The target, an antitoxin SocA-like Panacea domain-containing protein from Pseudomonadota: MFTARKVAQMAAVFAKAQGGTINVLKLVKLLYLADREALSRHGFPISFDNVVAMPHGPVLSRTLDLINGFVDGPRGAQWDEWIGDREDHNVTLRRDFSRADLDELSDTDLEVINDVNSQFGKWDQWTLRNYTHDLKEWRDPSGSRVAIPDEEILIALGRDAKEAAALAQEIQTQRDFDRVLSSL

The starting design, a 70-residue minibinder with three helices: MTRGERVEFNFKKALRELKHKYKNGEISADKAIKAFEEIIEIAKKRENEIYKRVRKEVKRAIEAIKKRLK

Co-folded model of the target and the binder:
């Protein structure tokens, strides 16, 4: 289920691993790669955010709006508890935390996030961007965000077409639940 | 955690939030019932044990709300 609090905690783990300040392009790529790795391992993402193609690669669409400060109200406040306002090309971890404070993240979620950080965390933002340009699910968009279906990501990760379609349908069902609840 | 366990965990969390919003007066009984009914319709597209349990729990919640309105 997507929540601003959950993606804020994901971002906080990456930001802490960088010493408390992280480049926005790098953060955006690490967050996408975490969801992609969860899809590879488990057949479902961590965030349940919508994935879109942008000129600098795939991104988590609602999470990018939170990073850029375009979300007001309770969701913006949930994000702001963990992550400071974007300043230039960086965001800063607003608070330190223990494992117990990460109540939106399962142990399985954290295992994926930590492994993504081990693999990619020392890469600069341009190396990360170039890596995501080489992913089979990304195509250069013509100026605006273009949706990347979960099915295409799963196929790019090596799942057969029947399995990818079934998994994508399950993921969409959970997004439908989120849409119902968020309309209240 | 398996995919099925993740799905059920996330749904139960969301259902708990909906029940909480109603009990705290954040949403009306009519809005709560409508939201529960939409969740049942989404669950009807599934045949697994997770969605059968979800449907049962939601129907029970709706009946409890309706009983309090009498």

The site lies mainly along the target's C-terminal helix. It runs from L167 through a polar stretch (Q169, E170, T173, Q174, D176) to a hydrophobic end (F177, V180, L181, L184), with the target's loop residues F44 and F48 alongside. All structures and binding changes here are computed, and none has been confirmed by measurement. Each mutant is compared with the reference, the best design so far, which at first is the starting design.

The first mutant carries N10->T, K13->L and E38->I, and its predicted binding is weaker than that of the reference. In the reference, binder N10 hydrogen-bonds to target Q174, binder E38 rests against target V180, and binder K13 has no steady partner. The mutant cannot be placed confidently on the target, so its contacts are unknown and no single mutation can be blamed.

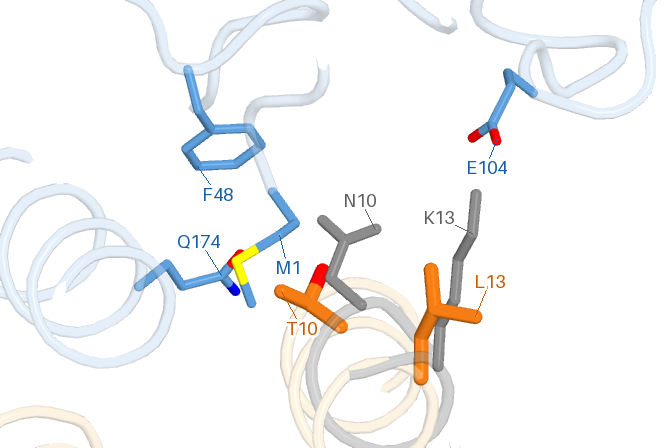
N10->T and K13->L laid onto the reference pose near target M1, F48 and Q174, with old side chains gray, new ones orange and target residues blue. Throughout, dashed lines are the polar contacts of just the one model drawn; the text follows the consensus of the predictions, so the two can differ.

Set T2->M, R3->W and I42->W against the reference, and the reference has a large predicted advantage. Binder T2 starts without a steady contact, binder R3 lies on target L167, and binder I42 sits against target D176 and F177. Tryptophan may be too bulky at either contact, but no reliable model of the mutant complex is available to show it.

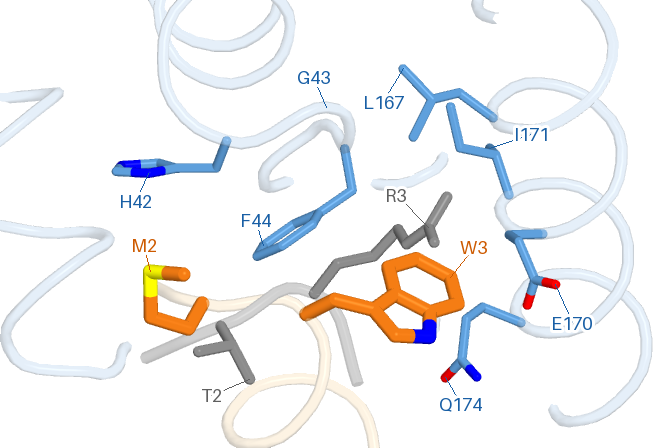
R3->W and T2->M near target F44, L167 and E170.

The mutant with R6->Y and I42->S is classed as affinity-reducing in the prediction. Binder R6 originally leans on target F44, and where the tyrosine would sit is uncertain. Serine is small and polar, so it plausibly gives up the hydrophobic cover that isoleucine provides for target F177.

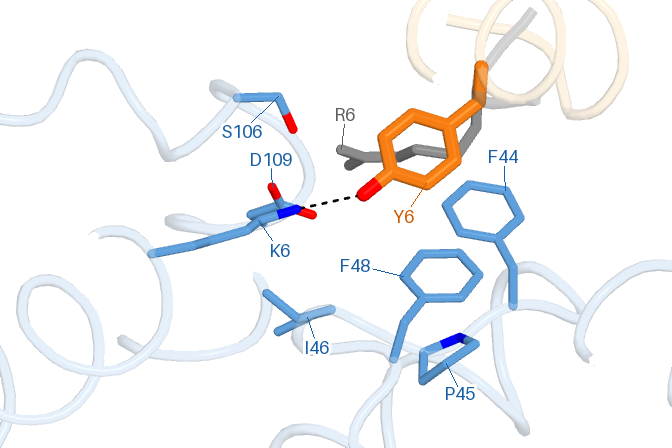
R6->Y near target F44, P45 and F48.

Under R3->E, K13->G and A35->H, computed affinity moves downward. The mutations alter the residues facing target L167 and L184, at opposite ends of the site, and put a glycine in binder helix 1. Glycine tends to destabilize helices, but with the bound arrangement unresolved, that is only one possible cause.

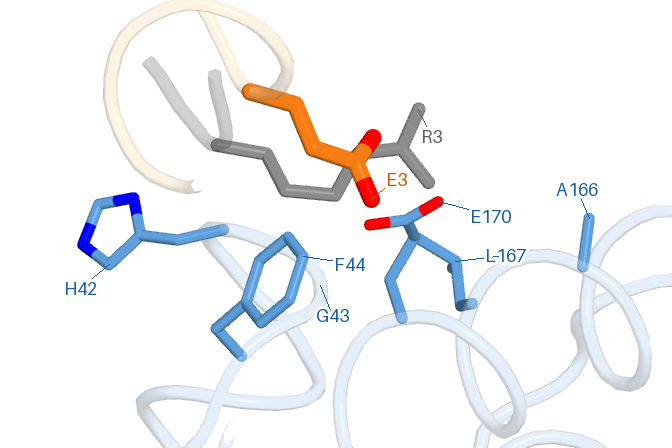
R3->E near target F44, L167 and E170.

R6->F with I42->W is a large predicted loss for binding. The original side chains meet target F44 and the target D176/F177 pair, respectively, and their replacements cannot be located with confidence. Both mutants containing I42->W fare very badly, which suggests that an indole ring does not fit there.

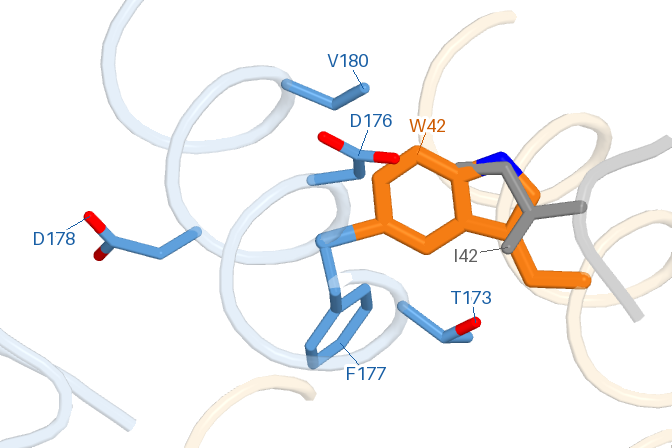
I42->W near target T173, D176, F177 and V180.

For the mutant with L18->H, R46->M and N48->E, modelled binding is weaker than that of the reference. Binder L18 only grazes target L181 and L184, and binder N48 has no steady contact, but binder R46 hydrogen-bonds to target T173 and the backbone of target Q169. Methionine cannot reproduce arginine's side-chain hydrogen bonds, a plausible cost, although the mutant's geometry is uncertain.

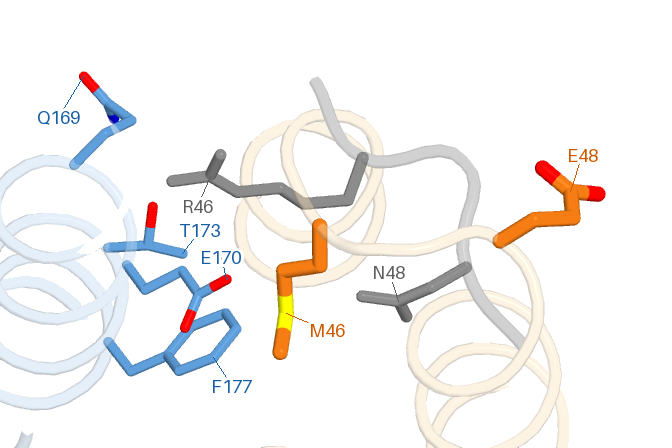
R46->M and N48->E near target Q169, E170 and T173.

Between the reference and the mutant with V7->I, I42->D and Y51->F, the prediction strongly favors the reference. Of these binder positions, only 42 steadily touches the target beforehand. No dependable pose emerges, but an aspartate there would put negative charge beside target D176 and against the ring of target F177, both likely unfavorable.

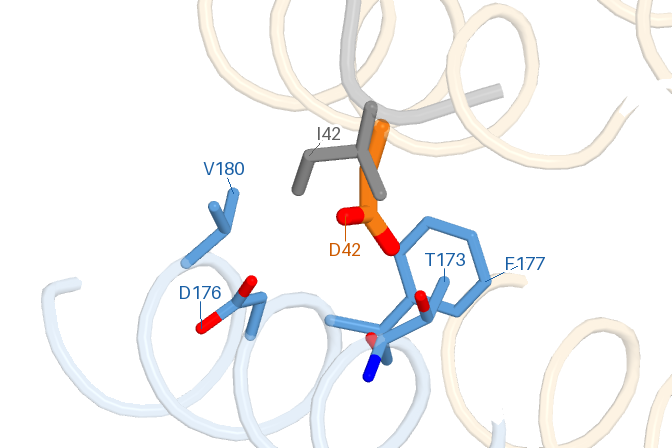
I42->D laid onto the reference pose near target D176 and F177.

A35->M alone is classed as roughly neutral for predicted affinity. Alanine touches target L184, and the longer methionine also reaches target V180 and L181. Meanwhile, binder N10 loses its hydrogen bond to target Q174 and binder F11 loses contact with target F177. The gains and losses may cancel, and the mutation is not kept.

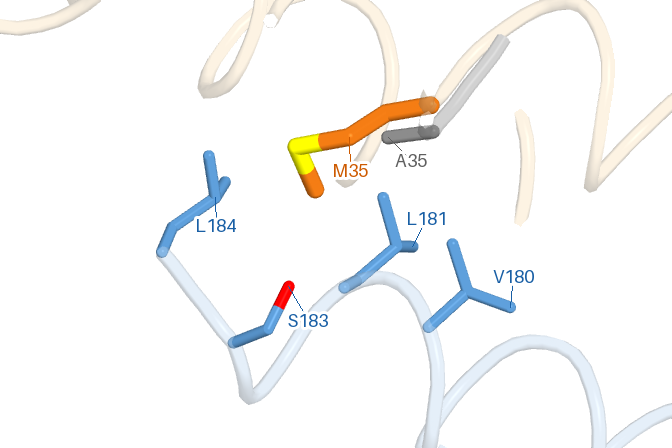
A35->M near target V180, L181 and L184.

Under R3->K and R6->L, expected affinity hardly moves, and the reference stays. The lysine still lies on target L167 and the leucine on target F44. These contacts seem to depend on nonpolar side-chain atoms more than on arginine's guanidinium group.

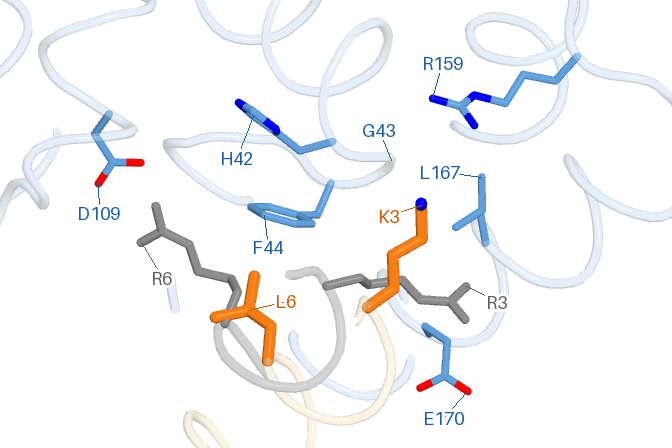
R3->K and R6->L near target F44 and L167.

F11->I with Y51->L is about binding-neutral in the prediction and is not adopted. Isoleucine takes over the phenylalanine's contact with target F177, so an aromatic ring appears dispensable at binder position 11. The new leucine just brushes target F177, while the tyrosine it replaces has no steady contact.

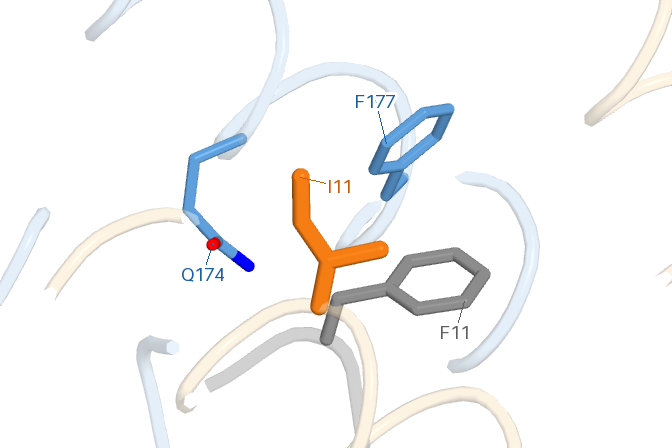
F11->I near target Q174 and F177.

For the mutant with T2->R and R3->W, computed binding is on par with the reference, which is retained. The new arginine skims target F44, and the tryptophan trades target L167 for target F44, E170 and I171, while binder N10 loses its bond to target Q174. Since tryptophan is tolerated here, I42->W becomes the likelier cause of the earlier loss in the mutant with both tryptophans.

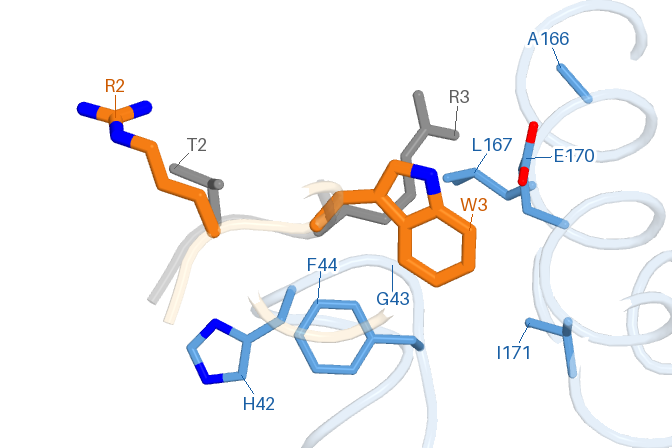
R3->W and T2->R near target F44, L167, E170 and I171.

Set K13->E and I39->V against the reference, and the predicted advantage goes to the reference. Binder I39 lightly touches target F177 and V180, and the shorter valine may fall out of reach, though the mutant has no trustworthy pose. Every mutant replacing binder K13 also does worse, but always with other mutations present, and direct contacts offer no explanation for that pattern.

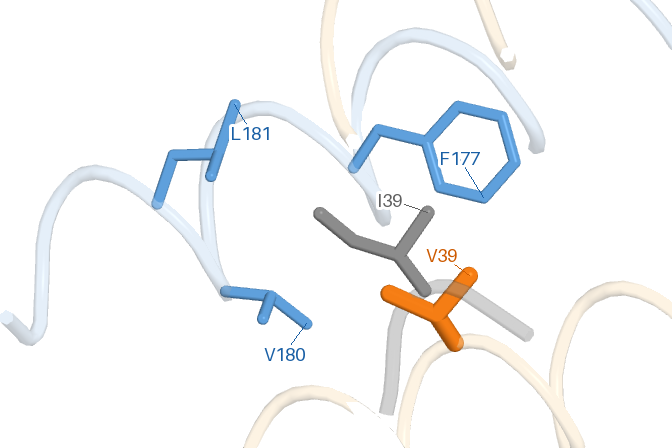
I39->V near target F177, V180 and L181.

V54->L alone is classed as affinity-enhancing by the prediction, and this mutant becomes the reference. Neither valine nor leucine at this position in binder helix 3 steadily touches the target. Elsewhere, binder Y51 settles against target E170, and binder N10 loses its hydrogen bond to target Q174. The benefit is presumably indirect, perhaps a change in how the binder's helices fit together.

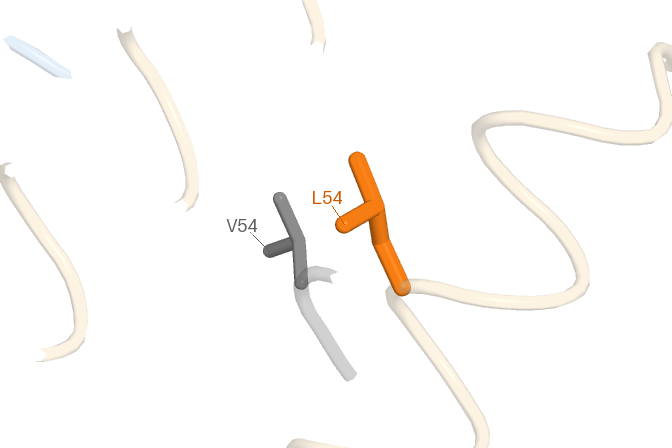
V54->L, with no target residue close enough to be drawn.

Under R3->Q and I39->R, predicted affinity drops steeply. In the current reference, binder R3 contacts target F44 and L167, and binder I39 nestles against target F177 and V180. The mutant's contacts cannot be established, but forcing a long, charged arginine onto that hydrophobic pair is a likely penalty.

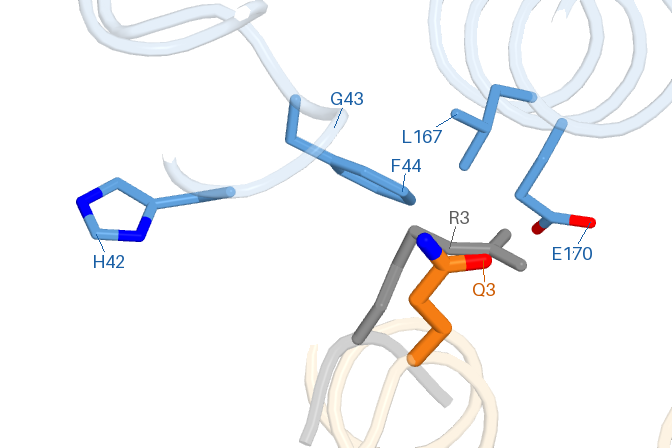
R3->Q near target F44, L167 and E170.

M1->L, N10->R and A14->L together are a predicted gain for binding, and all are carried into the reference. Binder position 1 has no steady contact before or after. Where the asparagine scarcely reaches target Q174, the arginine lies along both Q174 and target F48. At binder position 14, leucine keeps the alanine's contact with target L181 and adds target M1 and F177.

Elsewhere, binder R3 gains a salt bridge with target E163 and binder K21 meets target L181, while binder R46 loses contact with target E170. Longer side chains on helix 1 probably fill space at the interface, although their separate contributions are unknown.

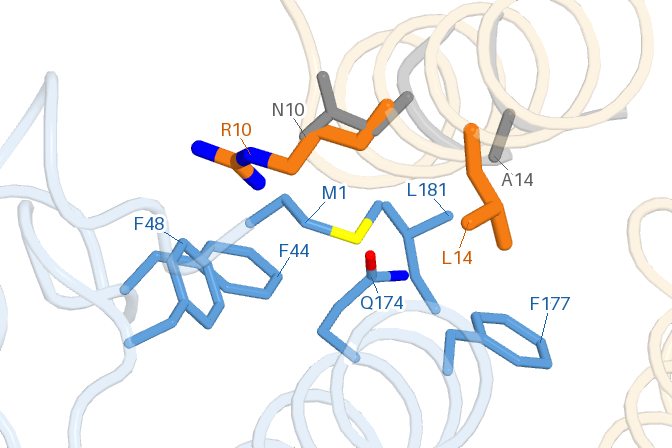
N10->R and A14->L near target M1, F48, Q174, F177 and L181.

For the mutant with R3->H and L18->I, modelled binding is stronger than that of the reference, which it replaces. Histidine keeps the contacts with target F44 and L167 and adds target G43 and E170. It gives up the salt bridge with target E163, but may also relieve repulsion from target R159. At binder position 18, isoleucine retains target L184 and lets go of target L181.

In addition, binder R6 meets target F44, binder R10 hydrogen-bonds to target Q174, and binder K31 reaches target L184, while binder Y51 leaves target T173. Either mutation, or both, could account for the gain.

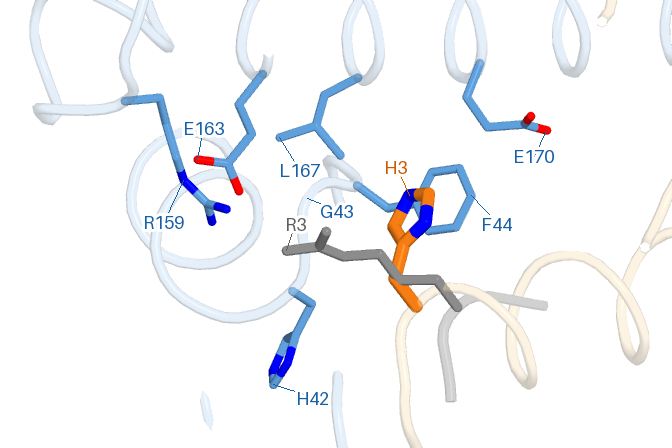
R3->H near target G43, F44, R159, E163, L167 and E170.

Compare I42->K plus I50->V with the reference, and the reference holds a large computed advantage. Lysine still contacts target D176 and F177, binder position 50 has no steady contact in either form, and binder H3 loses target E170. The contacts alone hardly explain so large a drop. Partly burying a charge where isoleucine fits may be costly, even beside an aspartate.

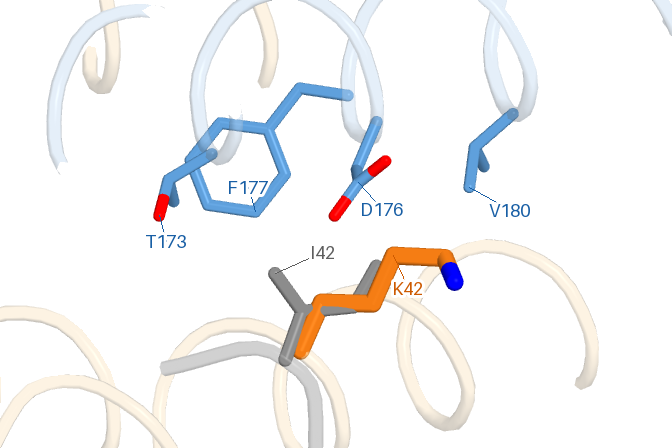
I42->K near target T173, D176, F177 and V180.

The best design overall carries M1->L, R3->H, N10->R, A14->L, L18->I and V54->L. Its interface is modelled with confidence, and it is predicted to bind far better than the starting design.

Its sequence: LTHGERVEFRFKKLLREIKHKYKNGEISADKAIKAFEEIIEIAKKRENEIYKRLRKEVKRAIEAIKKRLK

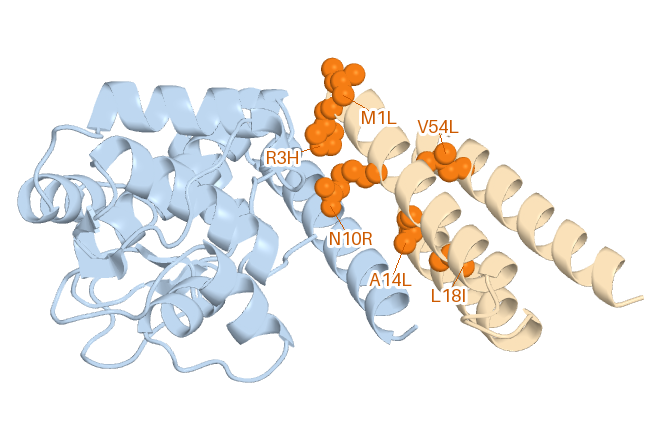
The final complex, with the target pale blue, the binder pale orange and side chains that differ from the start as orange spheres.

The predictions favor a binder that covers the hydrophobic end of the target helix with nonpolar side chains. Binder F11, L14, I39 and I42 gather around target F177, while binder I18, I27 and A35 meet target L184. The polar stretch suits long hydrogen-bonding side chains: binder R10 bonds to target Q174, binder Y51 to target E170 and Q174, and binder R46 to target Q169, with a salt bridge to target E170. Binder H3, R6 and V7 cover target F44, and leucine is favored over valine at binder position 54, away from the interface.

Binder positions 3, 6, 11 and 35 tolerate some replacements that preserve nonpolar contact. The predictions argue most consistently for keeping isoleucine at binder position 42, since mutants with bulky, small polar, acidic or basic residues there all fare worse. They also discourage shortening or charging binder I39 and replacing binder R46 or K13, although each of these cautions rests on mutants with more than one mutation.